Engineer: The target is a cysteine methyltransferase from Limnobaculum, possibly just one domain: MENDEPSLPTRIYTVVASIPPGKVTTYGTVARLAGAAGAARHVGIILSRLPEGSTLPWFRVVNSQGKISLTGPDYIRQKQALLADGVLFTRSDRINFKIYGWLTQP

The starting binder is a nanobody, numbered sequentially like the target: QVQLVETGGGLVQPGGSLKLSCAASGSNSIILVMGWYRQAPGKQRELVATMNMLGIPYSEDSVKGRFTISRDNAKNTVYLQMNSLKPEDTAVYYCNAHGLGTDFYSYWGQGTQVTVSS

In silico complex, binder last:
């Protein structure tokens, strides 16, 4: 019989779509909740393939240090989206997971 | 195109209970997340609770312990059991769904009125 379980990309999209407004989580948390613990890099790859203009809240996913992993224009785009979402950064360019974390495991 | 149909609203006394239901129809799209928002007069619409297709729930602190969200993936239906209702819970409750398809759009129901008063 065929496996009826949703594909890994679909499971990852589902977890990301579930991140509440004004909250963030980590690539590792997304991987764990999608049933693929330890696959944080794979989450990043799957999210990088989202089409331009996607409304999936990819910007709510940051690294385990509370920092944006992207660089250049992509860093700016993600930071602007997070600020517009009401998420603030510390002076060290980190997000305080105690305030903004969703199901994070520091 | 997804259509959301809410049922279960009404008038109830403080301390009472209601159960909202929302069925999604009209598309083969995978429905990733379903949930409820509410809007009281003169206020912005606010998130109440969500349930995704993987069984991961979320509830706002103001309703945690009083409202329970559940979902039947086979029927694309989400339920909100509302217990210990307070006048502050009075609002129009809107079903919301986020689908996986050509457009990652949010879909909204028409809303159902919940009124809590003595």
């Amino acid at each position: 019989m065929e496996n009826d379980e949703p594909s890994l990309p679909t499971r990852i999209y589902t977890v990301v779509a579930s991140i509440p407004p004004g909250k963030v989580t980590t690539y590792g948390t997304v991987a764990r909740l999608a049933g693929a613990a330890g696959a944080a890099r794979h989450v990043g790859i799957i999210l990088s393939r989202l089409p331009e203009g996607s409304t999936l809240p990819w910007f709510r996913v940051v690294n385990s240090q509370g920092k944006i992993s992207l660089t250049g224009p992509d860093y700016i785009r993600q930071k602007q989206a997070l600020l517009a979402d009401g998420v603030l950064f510390t002076r060290s360019d980190r997000i305080n997971f105690k305030i903004y974390g969703w199901l994070t495991q520091p | 195109q997804v259509q959301l149909v809410e049922t279960g609203g009404g008038l109830v006394q403080p301390g009472g209970s209601l159960k909202l239901s929302c069925a999604a129809s009209g598309s083969n799209s995978i429905i990733l997340v379903m949930g409820w928002y509410r809007q009281a007069p003169g206020k912005q619409r606010e998130l109440v609770a969500t349930m995704n297709m993987l069984g991961i729930p979320y509830s706002e602190d103001s309703v945690k312990g009083r409202f329970t969200i559940s979902r039947d993936n086979a029927k694309n239906t989400v339920y909100l059991q509302m217990n210990s209702l307070k006048p502050e819970d009075t609002a129009v409750y809107y079903c919301n769904a986020h689908g996986l398809g050509t457009d990652f759009y949010s879909y909204w129901g028409q809303g159902t009125q919940v009124t809590v008063s003595s």

Analyst: Every structure and every effect on binding here comes from prediction, not measurement.

Engineer: The first step edits the binder's leucine 54 to isoleucine and phenylalanine 104 to tyrosine. Leu54, in CDR2, touches target Arg11 and Thr14. Phe104, in CDR3, touches target Leu56 and hydrogen-bonds through its backbone to Thr55.

Analyst: The pair is predicted to weaken binding. Ile54 only grazes target Thr14, Val15 and Leu33, while Tyr104 keeps the old contacts and adds Ala17. Isoleucine's earlier branching may fit poorly, though either edit could be responsible.

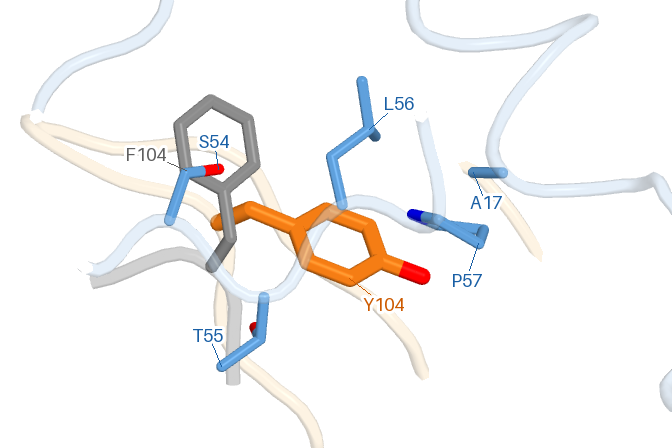
Phenylalanine 104 to tyrosine near target Thr55 and Leu56, with the old side chain gray, the new orange and target residues blue. Dashes in these pictures mark polar contacts in a single prediction; the description keeps to bonds found in a majority of the models.

Engineer: Back on the starting design, what about leucine 54 to tyrosine, beside target Arg11 and Thr14?

Analyst: Predicted binding is much weaker, and no reliable pose emerges. The ring may be too bulky against this helix.

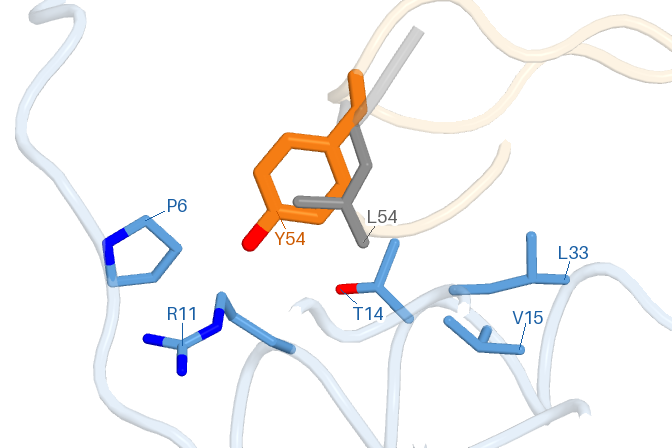
Leucine 54 to tyrosine near target Arg11 and Thr14.

Engineer: And valine 33 to leucine with threonine 102 to glycine? Val33, in CDR1, meets target Ala17 and Ser18; Thr102, in CDR3, has no steady contact.

Analyst: Together they are predicted to weaken binding. Leu33 keeps only target Ser18, and Gly102 brushes Pro51. Losing the Ala17 contact or loosening the loop could explain it.

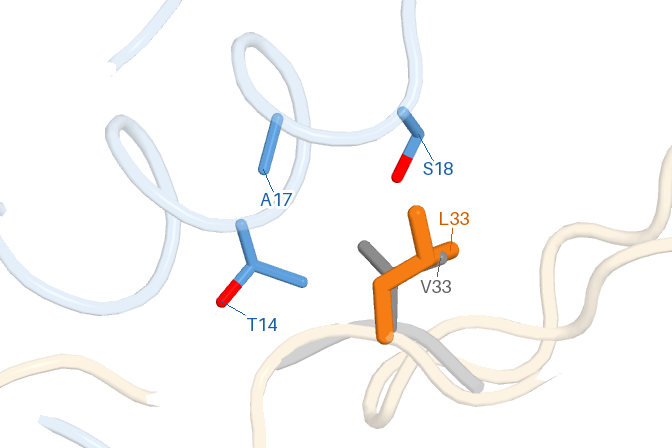
Valine 33 to leucine near target Ala17 and Ser18.

Engineer: Next is asparagine 52 to glutamate. This CDR2 residue touches target Thr14 and hydrogen-bonds to Ser18.

Analyst: That should weaken binding sharply, according to the prediction, which finds no dependable pose. Glutamate is longer, charged and unable to donate a side-chain hydrogen bond, so it probably suits this spot poorly.

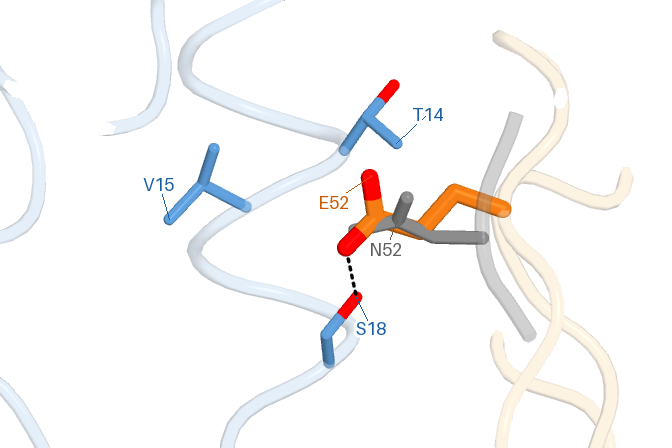
Asparagine 52 to glutamate near target Thr14 and Ser18.

Engineer: What of tyrosine 58 to methionine with leucine 100 to valine? They rest against target Pro20 and Tyr13, respectively.

Analyst: A large loss of binding is predicted. Met58 retains target Pro20, but Val100 has no steady contact, perhaps being too short here. The binder's Leu32 gains target Ala17, and Phe104 gains Tyr13 and Leu50, apparently without compensating.

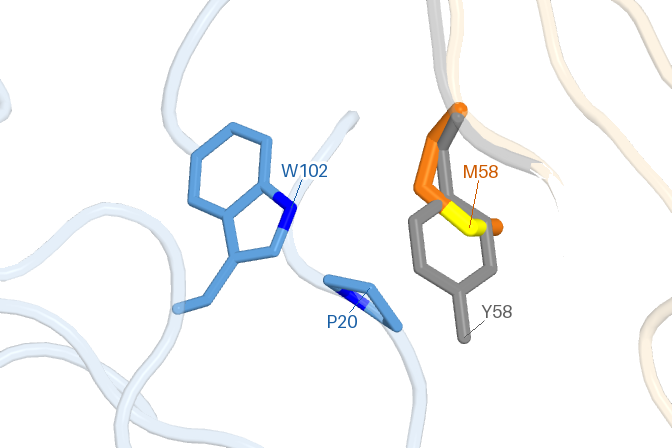
Tyrosine 58 to methionine near target Pro20 and Trp102.

Engineer: How does leucine 54 to phenylalanine fare against target Arg11 and Thr14?

Analyst: It is predicted to weaken binding greatly, leaving the pose uncertain. Both aromatics behave alike, which implicates the ring rather than tyrosine's hydroxyl.

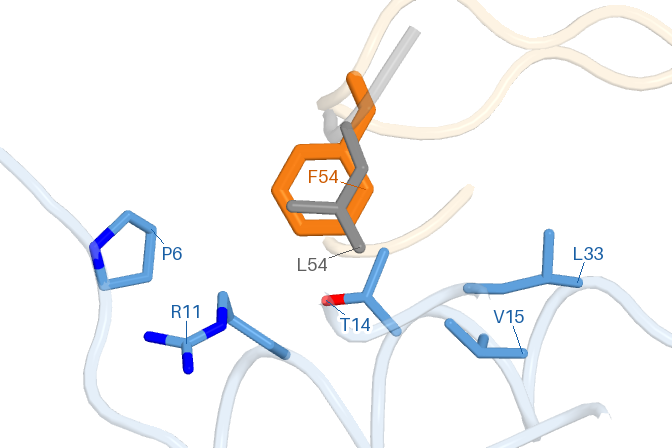
Leucine 54 to phenylalanine near target Arg11 and Thr14.

Engineer: Now valine 33 to proline, with tyrosine 105 to histidine. Val33 contacts target Ala17 and Ser18, and Tyr105 just skims Thr55.

Analyst: Expected binding drops steeply, with no trustworthy pose. Proline might distort the backbone around CDR1, but the histidine's share is unknown.

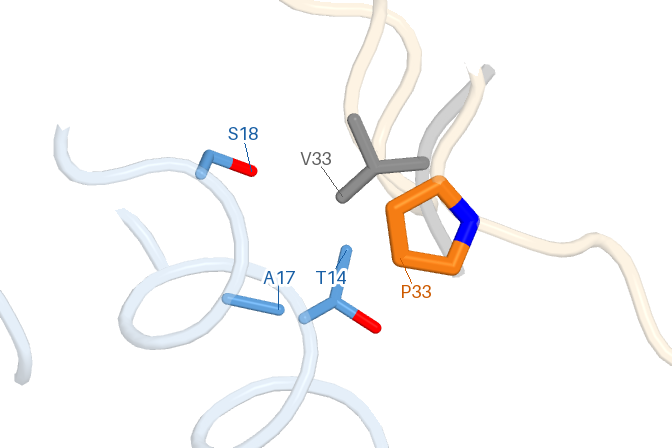
Valine 33 to proline, overlaid on the earlier design's pose, near target Ala17 and Ser18.

Engineer: Consider asparagine 52 to glycine and isoleucine 56 to valine. Asn52 bonds to target Ser18 and touches Thr14; Ile56 meets target Leu33 and Trp102.

Analyst: These are predicted to weaken binding severely, and the binder's placement is unresolved. Removing the amide and trimming a hydrophobic side chain may leave CDR2 too little grip.

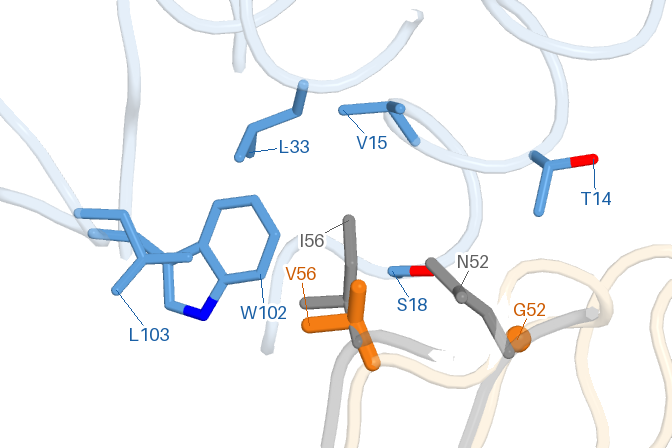
Asparagine 52 to glycine and isoleucine 56 to valine near target Ser18, Leu33 and Trp102.

Engineer: What about leucine 32 to phenylalanine, where CDR1 lies against target Tyr13 and Thr14?

Analyst: Far weaker binding is predicted, without a credible pose. A rigid ring may crowd the helix. The starting design remains the best design so far.

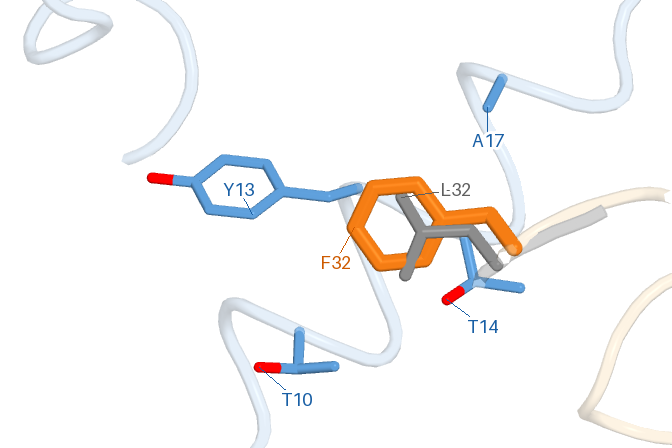
Leucine 32 to phenylalanine near target Tyr13 and Thr14.

Engineer: Then aspartate 103 to asparagine and serine 106 to glutamate? Neither CDR3 residue has a steady target contact.

Analyst: They are predicted to strengthen binding greatly, and both carry forward. Asn103 grazes target Pro51, Glu106 makes no steady contact, and Phe104 gains target Tyr13 and Leu50. Those contacts hardly explain so large a gain, and neither edit can be credited alone.

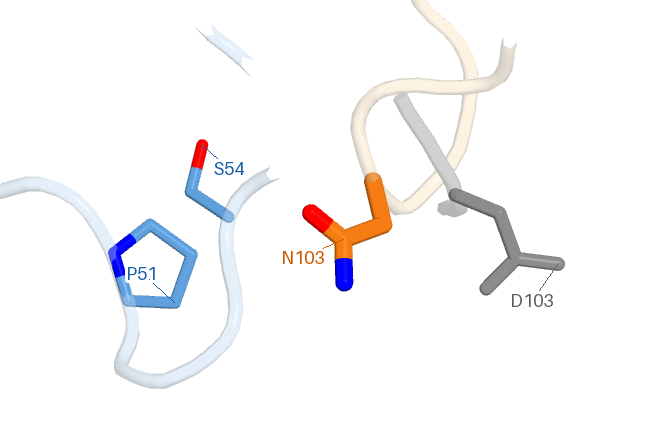
Aspartate 103 to asparagine near target Pro51 and Ser54.

Engineer: On that design comes phenylalanine 104 to valine. Phe104 touches target Tyr13, Leu50 and Leu56, with a backbone bond to Thr55.

Analyst: Predicted binding strengthens, making this the best design so far. Val104 gives up target Leu50 but keeps Tyr13 and Leu56, and its backbone bonds to Ser54 and Thr55. The binder's Tyr37, Met53 and His98 gain target Pro21, Thr10 and Ala17, respectively. A smaller side chain probably lets the loop settle closer.

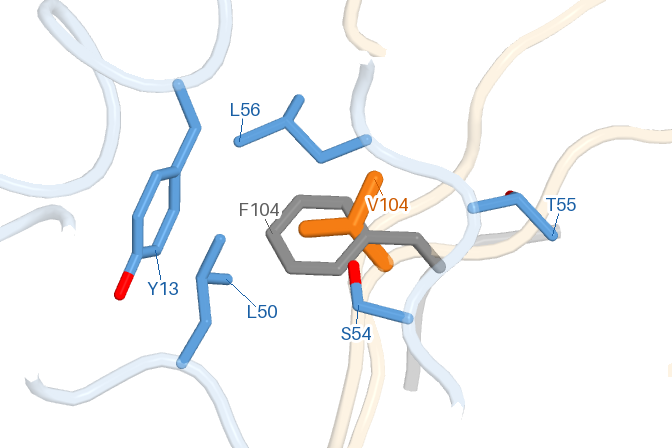
Phenylalanine 104 to valine near target Tyr13, Ser54, Thr55 and Leu56.

Engineer: Next, leucine 32 to threonine with asparagine 103 to lysine. Leu32 meets target Tyr13 and Thr14. Asn103 now hydrogen-bonds to target Ser54 and the backbone of Pro51 and Glu52.

Analyst: The pair is predicted to weaken binding considerably. Thr32 keeps only target Thr14, and Lys103 touches Gly53 and Ser54 without those bonds. Binder residues 32 and 104 both lose target Tyr13, and contacts with Pro21 and Thr10 go too, suggesting looser packing.

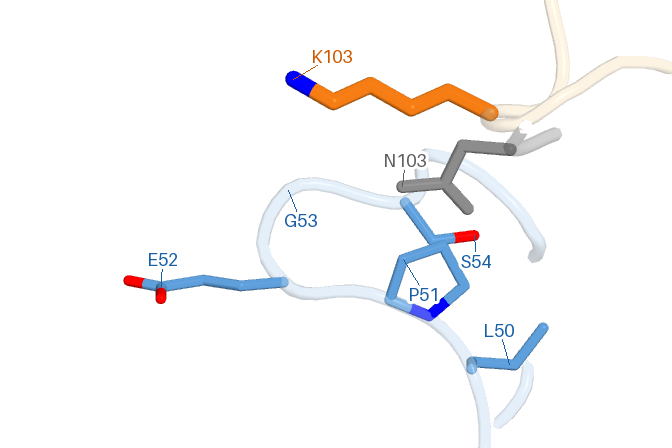
Asparagine 103 to lysine near target Pro51, Glu52, Gly53 and Ser54.

Engineer: What if asparagine 103 to arginine alone replaces that hydrogen-bonding residue?

Analyst: Predicted binding is essentially unchanged, so Asn103 stays. Arg103 lies against target Gly53 and Ser54 without the bonds. They seem dispensable, which casts suspicion on Thr32 in the previous step.

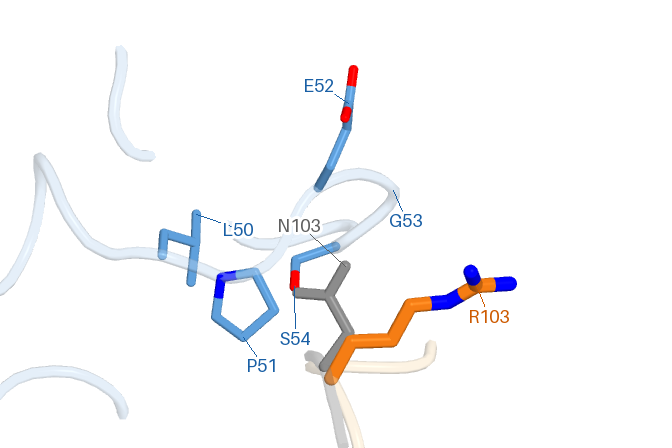
Asparagine 103 to arginine near target Gly53 and Ser54.

Engineer: And tyrosine 58 to glutamine with glutamate 106 to tyrosine? Tyr58 touches target Pro20 and Trp102; Glu106 now touches Thr55 and bonds to it through its backbone.

Analyst: A steep fall in binding is predicted. Gln58 keeps only target Pro20, Tyr106 loses steady contact, and the binder's Tyr37, Met53 and His98 lose their recent gains. Dislodging CDR3 from target Thr55 may contribute.

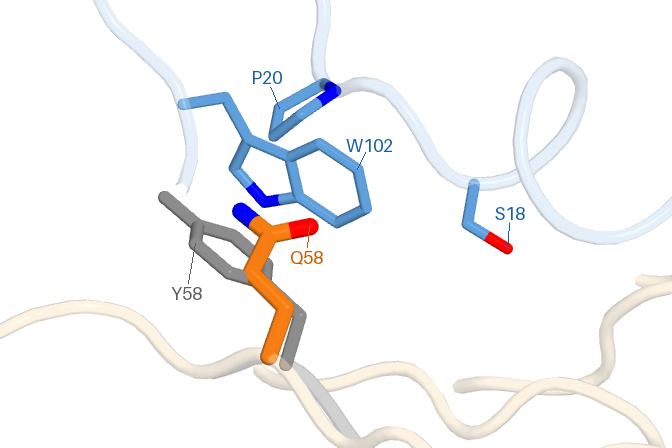
Tyrosine 58 to glutamine near target Pro20 and Trp102.

Engineer: What about glutamate 106 to isoleucine, at that target Thr55 contact?

Analyst: Expected binding holds about level, and Glu106 stays. Ile106 preserves both the contact and the backbone bond, although links to target Pro21, Thr10 and Ser54 lapse elsewhere. The charge appears unnecessary.

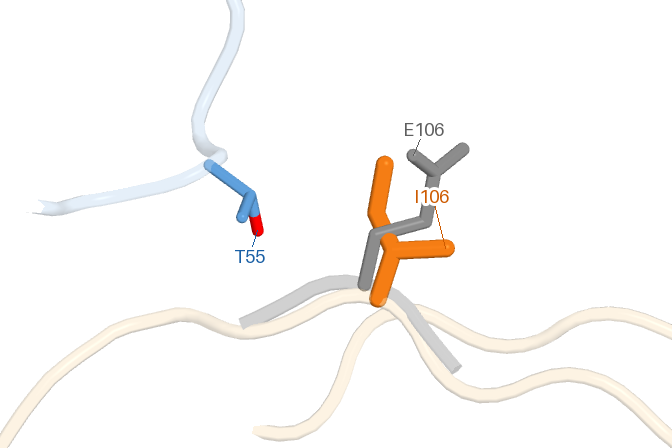
Glutamate 106 to isoleucine near target Thr55.

Engineer: And tyrosine 58 to aspartate, where the ring meets target Pro20 and Trp102?

Analyst: No real change in binding is predicted, so Tyr58 remains. Asp58 hydrogen-bonds to target Trp102, possibly offsetting the lost packing. A ring seems optional here.

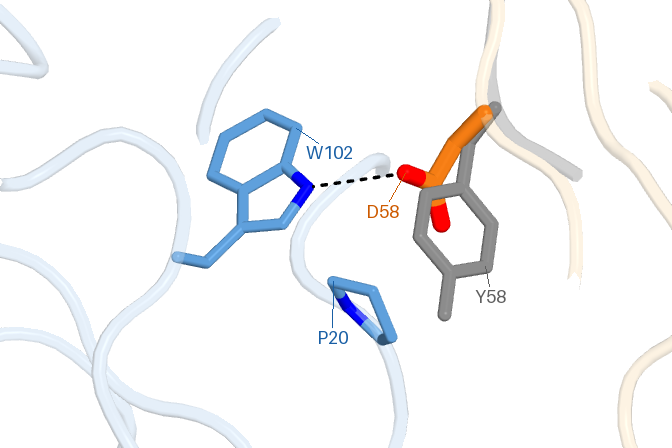
Tyrosine 58 to aspartate near target Pro20 and Trp102.

Engineer: Now leucine 100 to valine with asparagine 103 to leucine. Leu100 touches target Thr10 and Tyr13, while Asn103 bonds to Pro51, Glu52 and Ser54.

Analyst: This combination is predicted to weaken binding. Val100 keeps only target Tyr13, and Leu103 touches Pro51 and Gly53 without bonding. The binder's Val104 gains target Leu50 but loses a bond to Thr55, which Tyr105 now touches. Shorter reach at 100 or lost polarity at 103 could be responsible.

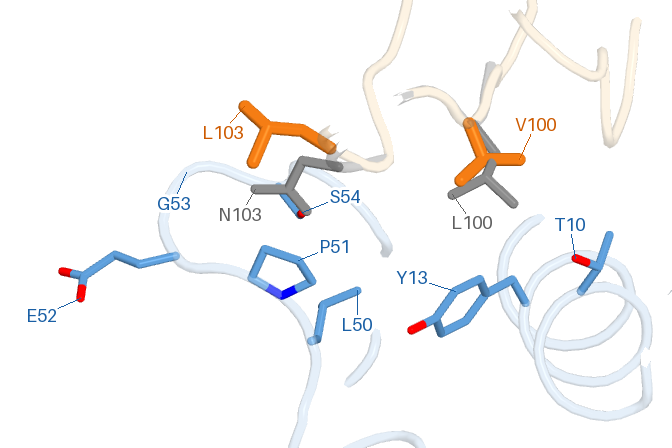
Leucine 100 to valine and asparagine 103 to leucine near target Thr10, Tyr13 and Pro51.

Engineer: What about leucine 32 to serine with valine 104 to methionine? Leu32 touches target Tyr13 and Thr14; Val104 touches Tyr13 and Leu56, with backbone bonds to Ser54 and Thr55.

Analyst: Predicted binding weakens substantially. Ser32 only brushes target Thr14 and Ala17. Met104 meets Ala17 and Leu56, keeping a bond to Thr55 but none to Ser54, and the binder's Tyr37, Met53 and His98 lose contacts. Both edited positions leave target Tyr13, a plausible cause.

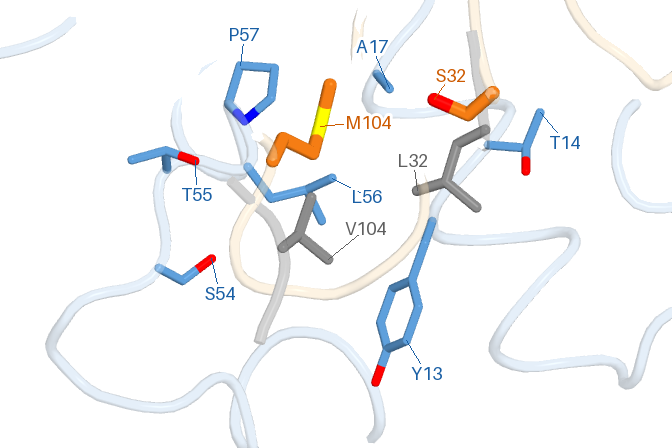
Leucine 32 to serine and valine 104 to methionine near target Tyr13, Thr14 and Leu56.

Engineer: Which design is best overall?

Analyst: The one carrying aspartate 103 to asparagine, phenylalanine 104 to valine and serine 106 to glutamate. It has a confidently modelled interface and is predicted to bind far more strongly than the start: QVQLVETGGGLVQPGGSLKLSCAASGSNSIILVMGWYRQAPGKQRELVATMNMLGIPYSEDSVKGRFTISRDNAKNTVYLQMNSLKPEDTAVYYCNAHGLGTNVYEYWGQGTQVTVSS

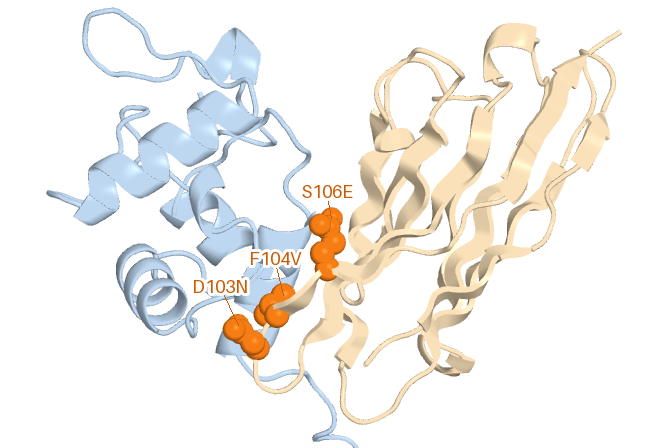
The final complex, with the target pale blue, the binder pale orange and changed side chains as orange spheres.

Engineer: So what does this target want from a binder?

Analyst: The predictions favor medium-sized aliphatic side chains against the target helix from Thr10 to Ser18: leucines at binder positions 32, 54 and 100, and valine at 33, though the evidence for 33 and 100 comes from paired edits. Asn52 supplies a short, neutral partner for target Ser18. In CDR3, they favor compact valine at 104, with backbone bonds to the target's Ser54 and Thr55. There is more latitude at 58 for tyrosine or aspartate, at 103 for asparagine or arginine, and at 106 for glutamate or isoleucine. They argue against aromatic rings at 32 and 54, glutamate at 52 and, less certainly, small polar residues at 32.